Researcher: A lone tryptophan sits among the helices of our target, a cell division protein from Bacillales.

The target sequence is: MEERQLGPISALILQGAVKLIELYYYALIARILLSWLPQLQGNRFAEFLFRITEPYLSIFRRFIPPLGMIDISPIVAFIAYRFLSGFLLDGLVQVFRFINV

The starting design, a 92-residue minibinder, is: SEEAQLMRYVRRFSDGEFDAEFARAVFGVFGEMAELVRQQRAVERRQEEEGPTEETDAELARLNREIMARDAQLTALVIADAGYREAVEANN

Backbone model:
């Protein structure tokens, strides 16, 4: 089987995408942990974290009612991210091999 | 090759066996939480019909504690997932 090699621009962009996907994984974890640390929720880091994670989490809030008084949307979103990130990365590799610059 | 290195990095981010175990654990806890919430709603309906009693107040308090315990379990599973990924990364 012939292997397609990535061009230099495609490889650079894909490496950046992988790092961003990994960083967002940890951002989602930090968002979940922050709910247990109310003393930190008012600071600038917490505000930034909410801002970057909220666009993703809000998608899930539209479809997932709370369980009692607990909003489980961040956990559901984390699970979805866990499973979809692998498919996303595989798809990106295939796209960049196709356009190969 | 650079592509081989990149593909190893991509694969380290996702582990099919641990992904399945993680999903089963989380959805198991979700199922338990949903049942507890259903029981809580049933007790709440009894209170609306018959008024609050010491017994129904105690049952609601118990159910709330059990629901909160499941939320803590979900958080622990999230932390364990991050720890597993770090351990796999360190060993590769």
């Amino acid at each position: 089987m012939e292997e397609r090699q990535l061009g230099p621009i495609s490889a650079l962009i894909l490496q950046g995408a992988v790092k961003l996907i990994e960083l967002y994984y940890y951002a989602l974890i930090a968002r979940i942990l922050l709910s247990w640390l109310p003393q930190l929720q008012g600071n600038r880091f917490a505000e930034f974290l909410f801002r970057i994670t909220e666009p993703y989490l809000s998608i899930f809030r539209r479809f997932i009612p709370p369980l009692g008084m607990i909003d489980i949307s961040p956990i559901v979103a984390f699970i979805a991210y866990r499973f979809l990130s692998g498919f996303l990365l595989d798809g990106l590799v295939q796209v960049f091999r196709f356009i190969n610059v | 090759s650079e592509e081989a290195q990149l593909m190893r990095y991509v694969r380290r981010f996702s582990d099919g066996e641990f992904d399945a175990e993680f999903a089963r654990a989380v959805f198991g806890v979700f199922g338990e939480m949903a049942e507890l919430v259903r029981q809580q709603r049933a007790v709440e309906r009894r209170q609306e019909e018959e008024g609050p009693t010491e017994e129904t107040d105690a049952e609601l308090a118990r159910l709330n504690r059990e629901i909160m315990a499941r939320d803590a379990q979900l958080t622990a599973l999230v932390i364990a997932d991050a720890g597993y990924r770090e351990a796999v990364e360190a060993n590769n």

What kind of evidence do we have on edits to this binder?

Modeller: Structures and outcomes alike are computed predictions, with no binding measurements behind them. Each variant is made from the best design so far and compared with it.

Researcher: How do p.Ala61Glu and p.Thr75Pro together affect affinity?

Modeller: Predicted affinity decreases. Both sit in the binder's third helix, where position 61 has no steady target contact either way. Thr75 packs against and hydrogen-bonds to the target's Trp36, whereas proline keeps only the packing. Binder Asp71 picks up a bond to that tryptophan, but proline may strain the helix.

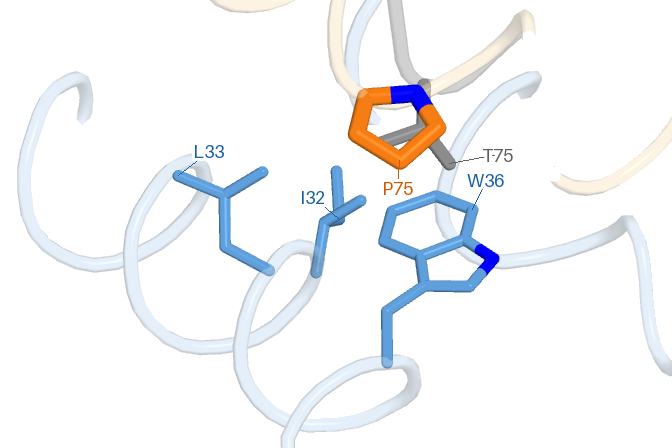
The p.Thr75Pro edit, with the old side chain gray, the new one orange, and target Ile32, Leu33 and Trp36 blue. Only one of the repeated predictions is pictured each time, with dashes for its possible hydrogen bonds; the discussion ignores those that don't recur across predictions.

Researcher: Would dropping p.Phe30Ile from the panel mean missing a better binder?

Modeller: Yes, it is predicted to bind better, and it is carried forward. Phe30, in the second helix, touches target Ile72, Ile75 and Val76, while isoleucine reaches only Ile72. Reduced contact doesn't explain a gain, though the smaller hydrophobic side chain may fit more comfortably.

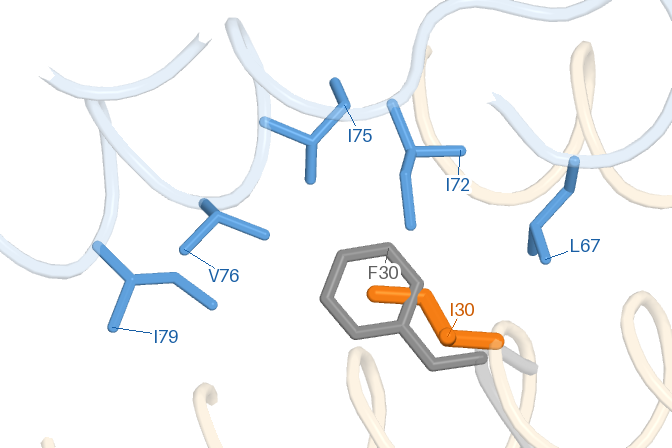
The p.Phe30Ile edit beside target Ile72, Ile75 and Val76.

Researcher: Do p.Val37Ser and p.Thr75Met make the binder stickier?

Modeller: No, less sticky in the prediction. Val37 rests on the target's loop at Leu67 and Gly68, which serine only grazes. Met75 reaches target Ile32 and Ile75 as well as Trp36, but gives up the hydrogen bond. Either loss could be responsible.

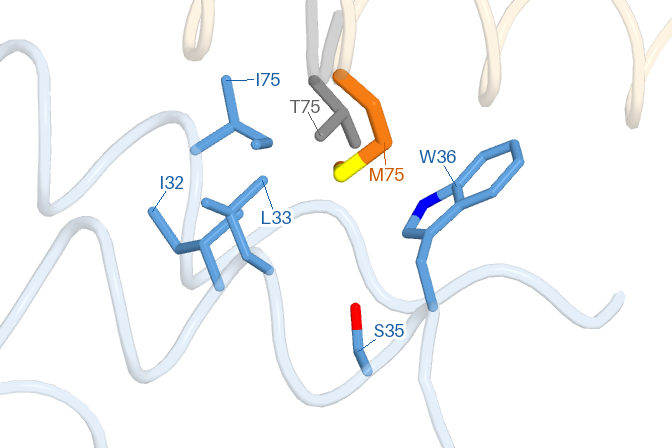
The p.Thr75Met edit with target Ile32, Trp36 and Ile75.

Researcher: With p.Ile30Asp and p.Thr75Gly, would you call the binder stronger or weaker?

Modeller: Far weaker by prediction, and it can't be placed reliably on the target. Aspartate would bring a charge against target Ile72, while glycine removes the side chain that bonds to target Trp36 and may loosen the helix.

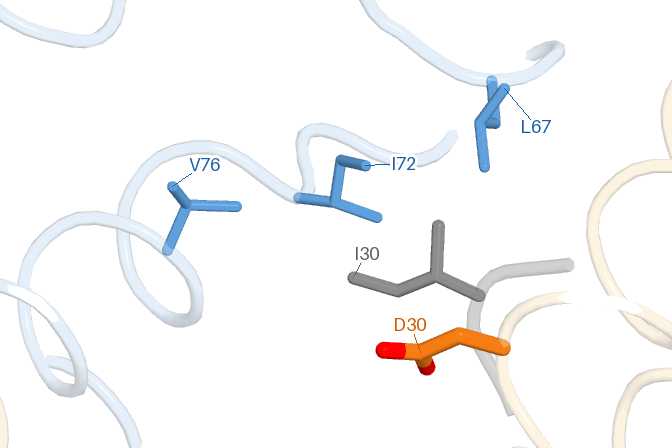
The p.Ile30Asp edit, overlaid on the earlier design's pose, with target Leu67, Ile72 and Val76.

Researcher: Does p.Ile67Gln strengthen the binder's hold?

Modeller: No, modelled binding gets weaker. Both side chains at this third-helix position only brush target Ile70, so the contacts don't account for the decline.

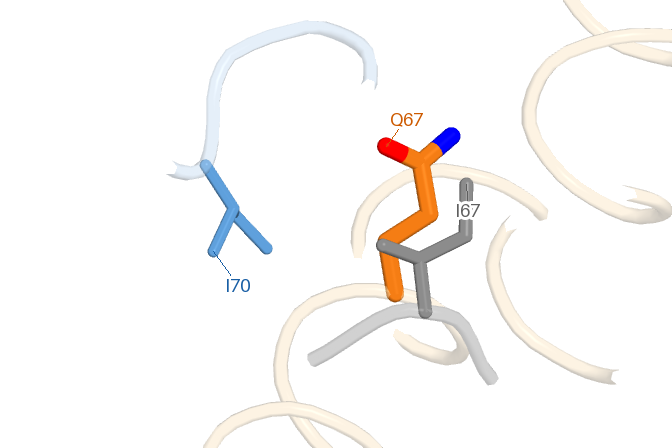
The p.Ile67Gln edit near target Ile70.

Researcher: Does p.Leu6Val make the binder less effective?

Modeller: No, it is expected to be about equally effective. In the first helix, valine lies against target Leu14 and Gln15 just as leucine does, so the shorter side chain seems sufficient. Ties aren't carried forward, so leucine stays.

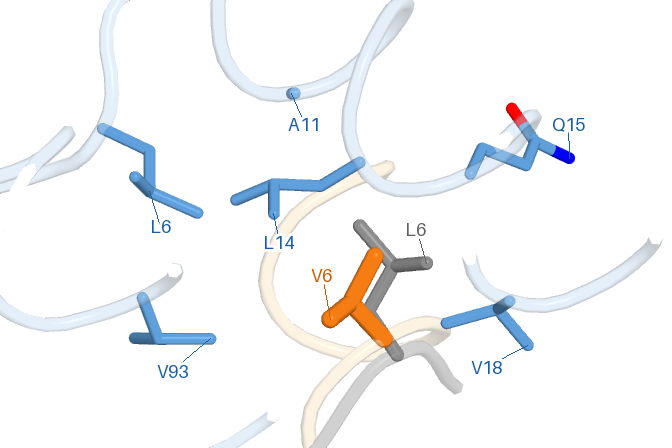
The p.Leu6Val edit with target Ala11, Leu14 and Gln15.

Researcher: What does p.Arg12Ala do to affinity?

Modeller: Nothing discernible in the prediction. Neither arginine nor alanine at this first-helix position holds a steady target contact in this design, which fits the lack of change.

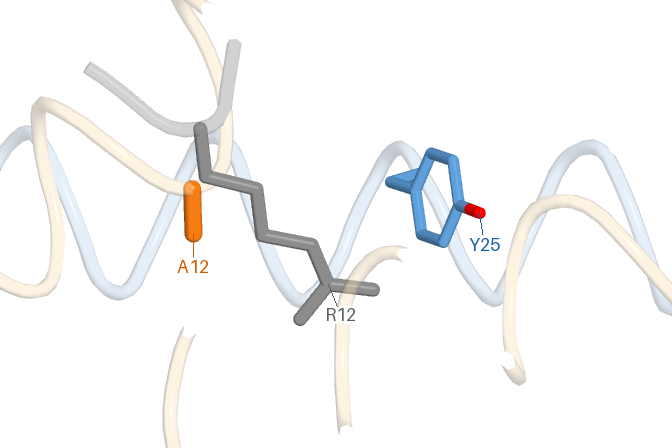
The p.Arg12Ala edit near target Tyr25.

Researcher: If I set aside the variant with p.Glu3His and p.Thr75Met, would I miss a better binder?

Modeller: No, drop it; computed binding declines. His3 keeps the hydrogen bond to the backbone of target Leu6 and adds contact with neighbouring Gln5, but loses glutamate's salt bridge to target Arg97. Met75 again trades the bond to target Trp36 for wider packing. Extra surface may not repay those polar losses.

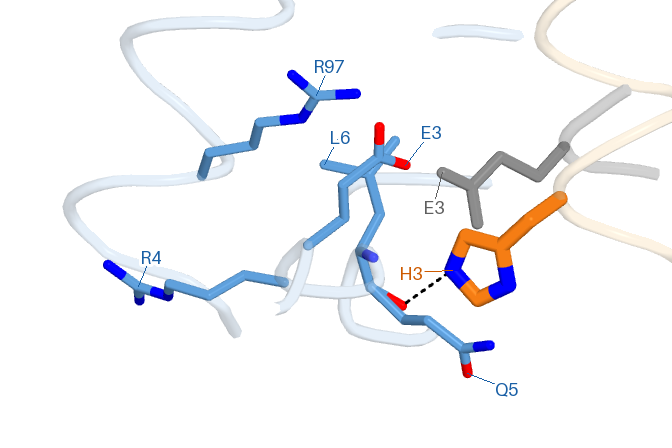
The p.Glu3His edit with target Gln5, Leu6 and Arg97.

Researcher: Is the binder stickier with p.Val26Asp and p.Thr75Phe?

Modeller: No, it is predicted to be far less sticky, with no dependable bound arrangement. Val26 normally meets target Ile79, a hydrophobic neighbour poorly suited to a carboxylate. Phenylalanine can't replace threonine's hydrogen bond and may crowd target Trp36. Their shares can't be separated.

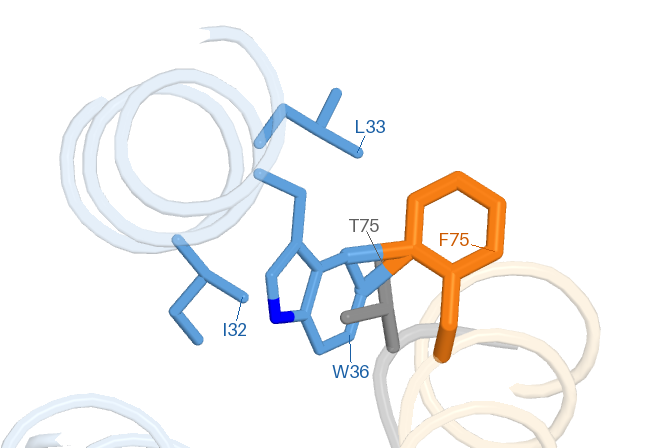
The p.Thr75Phe edit with target Ile32, Leu33 and Trp36.

Researcher: Would p.Ala72Met give a stronger or weaker binder?

Modeller: Neither; predicted binding is comparable. Alanine already touches target Trp36 from the third helix, and the longer methionine finds no further partner.

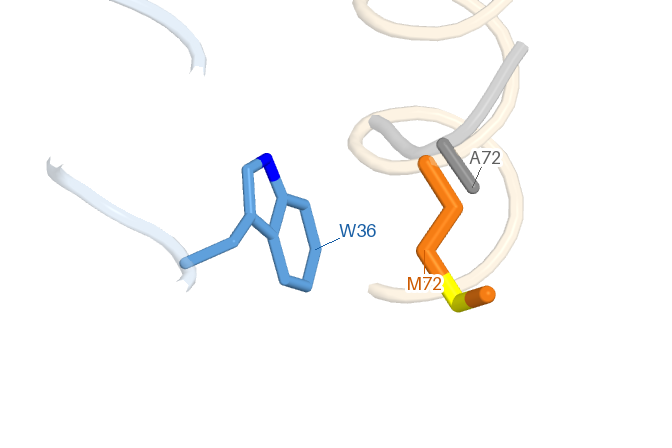
The p.Ala72Met edit beside target Trp36.

Researcher: Do p.Tyr9Gln and p.Phe18His tighten the hold on the target?

Modeller: Yes, modelled binding strengthens, and both are carried forward. Tyr9 leans on target Val18, which glutamine only skims, and His18 loses phenylalanine's faint contact with target Arg82. Elsewhere, binder Leu6 and Val10 gain packing on target Ala11 and Leu14, while target Arg82 exchanges its salt bridge with binder Asp81 for a bond to the backbone of binder Phe13. The first helix may settle better, but neither edit can be credited alone.

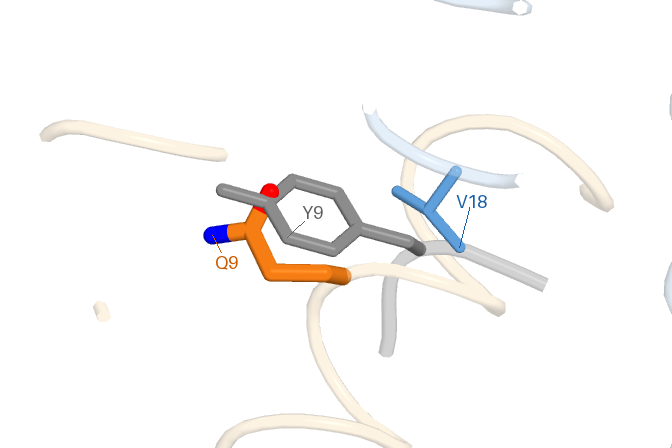
The p.Tyr9Gln edit beside target Val18.

Researcher: Is the binder less effective with p.Gly16Asp?

Modeller: No, about as effective in the prediction. Glycine hardly reaches target Phe83, and aspartate sits near the like charge of target Asp90. Binder Asp81 regains its salt bridge to target Arg82, which may offset any repulsion.

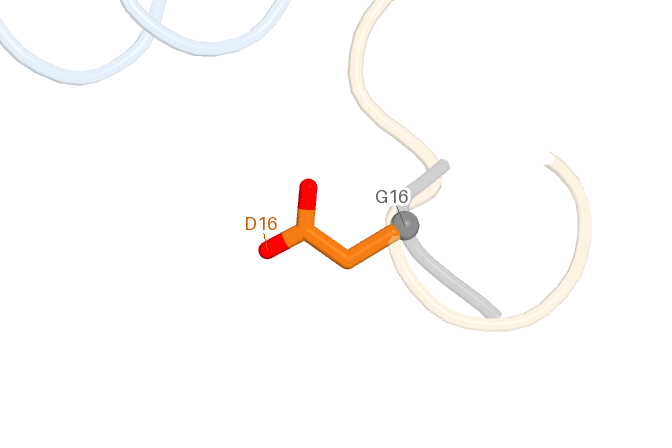
The p.Gly16Asp edit, with no target residue close enough to draw.

Researcher: How does affinity respond to p.Phe22Trp with p.Glu86Leu?

Modeller: Computed affinity falls. Trp22 keeps phenylalanine's contacts with target Phe78 and Ile79 and adds Arg82, while Leu86 forfeits glutamate's hydrogen bond to target Tyr26. Binder Phe13 also comes off target Tyr25. The missing bond or a shift caused by the larger ring could be the cost.

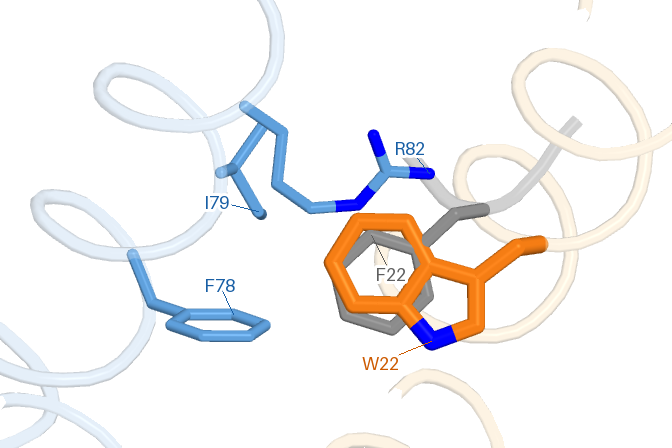
The p.Phe22Trp edit with target Phe78, Ile79 and Arg82.

Researcher: Would leaving out the pair p.Arg12Met and p.Val26His cost me a better binder?

Modeller: No, it is predicted to bind about the same. In the best design so far, Arg12 forms a salt bridge with target Glu22, whereas methionine has no steady partner. His26 preserves valine's packing against target Ile75 and Ile79, so that position seems to have room for a ring.

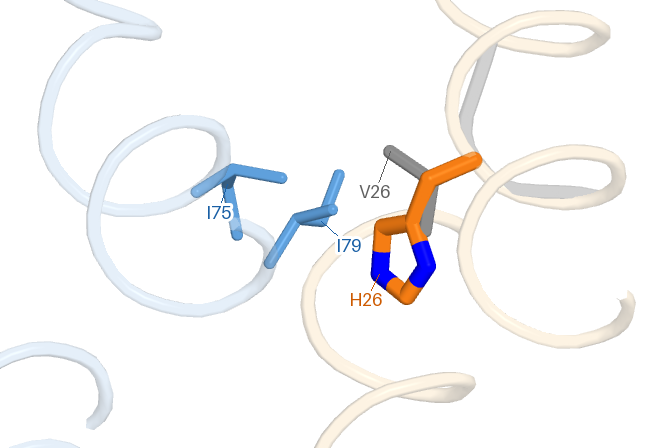
The p.Val26His edit with target Ile75 and Ile79.

Researcher: Does p.Arg12Ser make the binder stickier?

Modeller: Yes, stickier as modelled, and it is carried forward. Position 12 gives up the bridge to target Glu22, and its backbone bonds to target Arg82 in place of Phe13's. Binder Phe13 gains target Leu89, binder Asp81 bridges to target Arg82 again, and binder Arg85 packs against target Glu22, although the bridge to target Arg97 is lost. The alanine and methionine variants show no gain, so I infer a local adjustment that serine favors, beyond simply removing arginine.

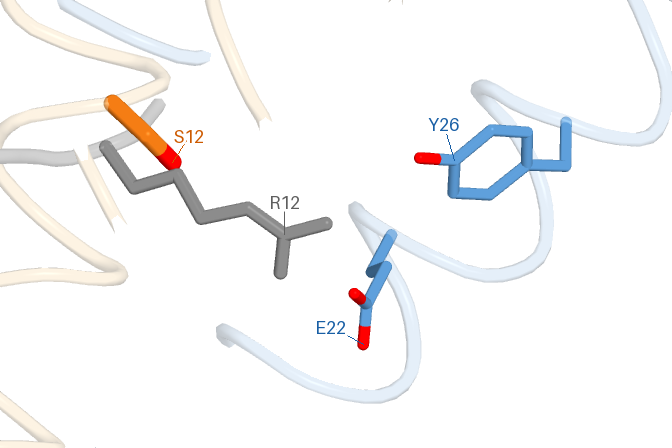
The p.Arg12Ser edit with target Glu22 and Tyr26.

Researcher: Would you call a binder with p.Asp19Tyr and p.Leu74Tyr stronger or weaker?

Modeller: Weaker, by prediction. Tyr19 adds packing and a hydrogen bond to the backbone of target Ile79, but sacrifices aspartate's salt bridge to target Arg82. Tyr74 extends from target Ile75 to Ile72, which binder Ile30 no longer touches. The lost charge pair or that displacement may outweigh the additions.

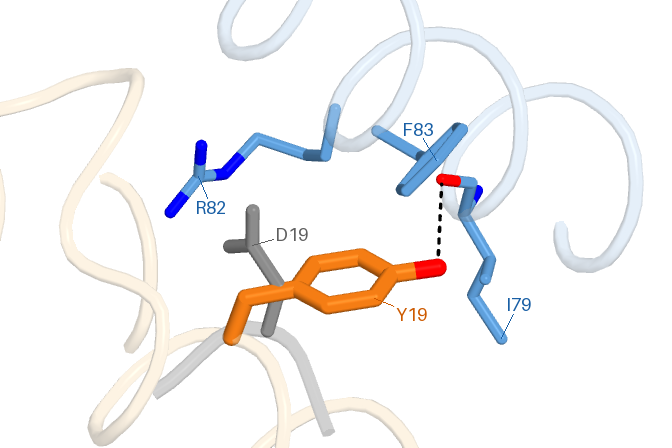
The p.Asp19Tyr edit with target Ile79, Arg82 and Phe83.

Researcher: Do p.Arg41Lys and p.Arg85Leu strengthen the hold?

Modeller: No, predicted binding stays roughly where it is. Position 41 loses only a glancing contact with target Gly68. Leu85 gives up arginine's salt bridge to target Glu22 and hydrogen bond to target Tyr26, yet still lies against that tyrosine and its neighbour Tyr25. Packing may be what matters most there.

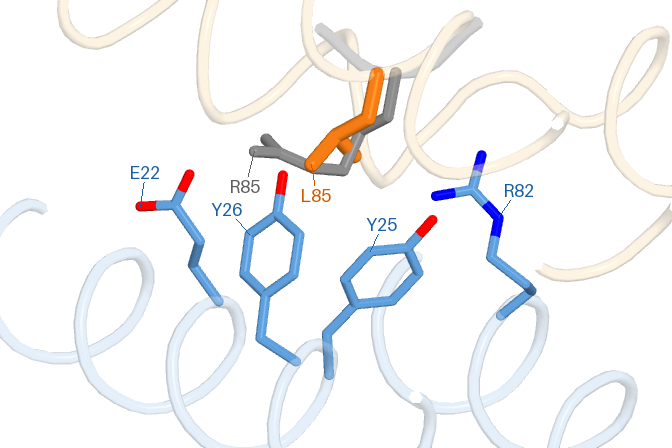
The p.Arg85Leu edit with target Glu22, Tyr25 and Tyr26.

Researcher: Does p.Gln9Glu render the binder less effective?

Modeller: No, it is computed to be about equally effective. Gln9 now rests on target Val18, and glutamate makes only slight contact, so that packing seems to count for little.

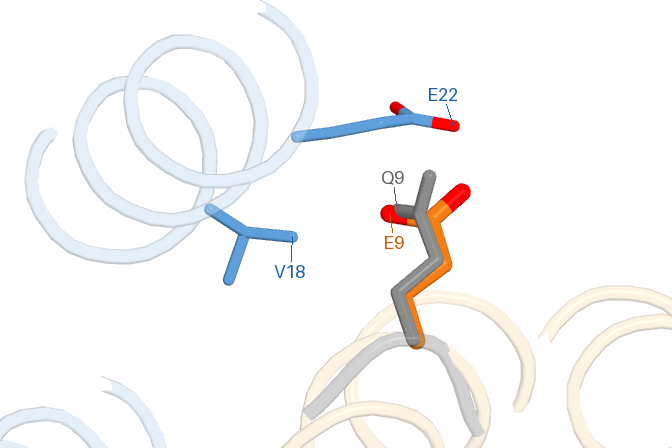
The p.Gln9Glu edit with target Val18 and Glu22.

Researcher: What is the effect of p.Phe13Arg and p.Asp71Gly on affinity?

Modeller: Predicted affinity drops sharply. Phe13 nestles among target Ile21, Glu22, Tyr25 and Leu89, and arginine keeps only Glu22 and Leu89. Gly71 loses most of aspartate's contact with target Trp36 and Ile70. A charge in a largely hydrophobic pocket and a flexible residue within a helix could both contribute.

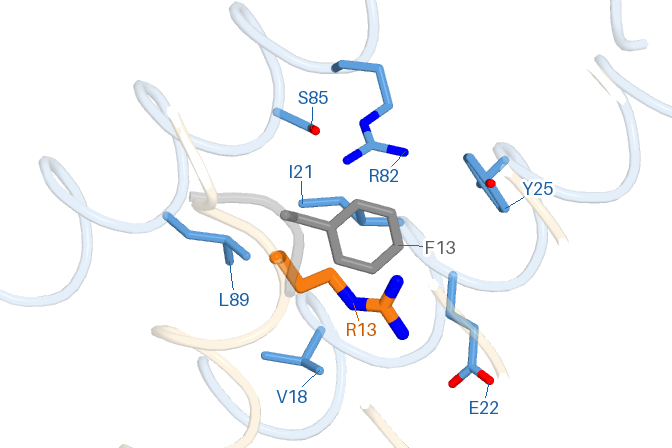
The p.Phe13Arg edit with target Ile21, Glu22, Tyr25 and Leu89.

Researcher: Which design comes out best overall?

Modeller: The one carrying p.Phe30Ile, p.Tyr9Gln, p.Phe18His and p.Arg12Ser. It is predicted to bind far better than the start, with a confidently modelled interface.

Its sequence is: SEEAQLMRQVRSFSDGEHDAEFARAVFGVIGEMAELVRQQRAVERRQEEEGPTEETDAELARLNREIMARDAQLTALVIADAGYREAVEANN

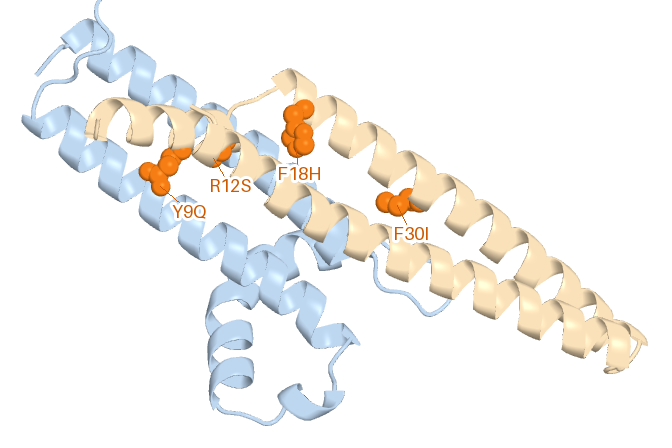
The whole final complex, with the target pale blue, the binder pale orange, and side chains that differ from the start as orange spheres.

Researcher: So what does this target want from a binder?

Modeller: The predictions favor a broad hydrophobic face with well-placed polar partners. On the binder's first helix, that means aromatic Phe13 against target Ile21, Tyr25 and Leu89, leucine or valine at position 6, and serine at 12. Gln9 and the second helix's His18 are favored as a pair.

Along the second helix, they favor moderately sized hydrophobic residues: Phe22 against target Phe78 and Ile79, Val26 against target Ile75 and Ile79, Ile30 against target Ile72, and Val37 against the target's Leu67 loop.

The favored polar partners are binder Thr75 for target Trp36, binder Asp19 and Asp81 for target Arg82, and binder Glu86 for target Tyr26. Every variant replacing Thr75 fares worse, though each carries another edit too. Binder Ile67 is also preferred to glutamine, despite its slight contact.

The predictions argue against charges at binder positions 13, 26 and 30, glycine or proline where the third helix meets the tryptophan, and trading a polar bond for bulk at 19 or 75. Those warnings come from paired edits, so each one alone remains an inference.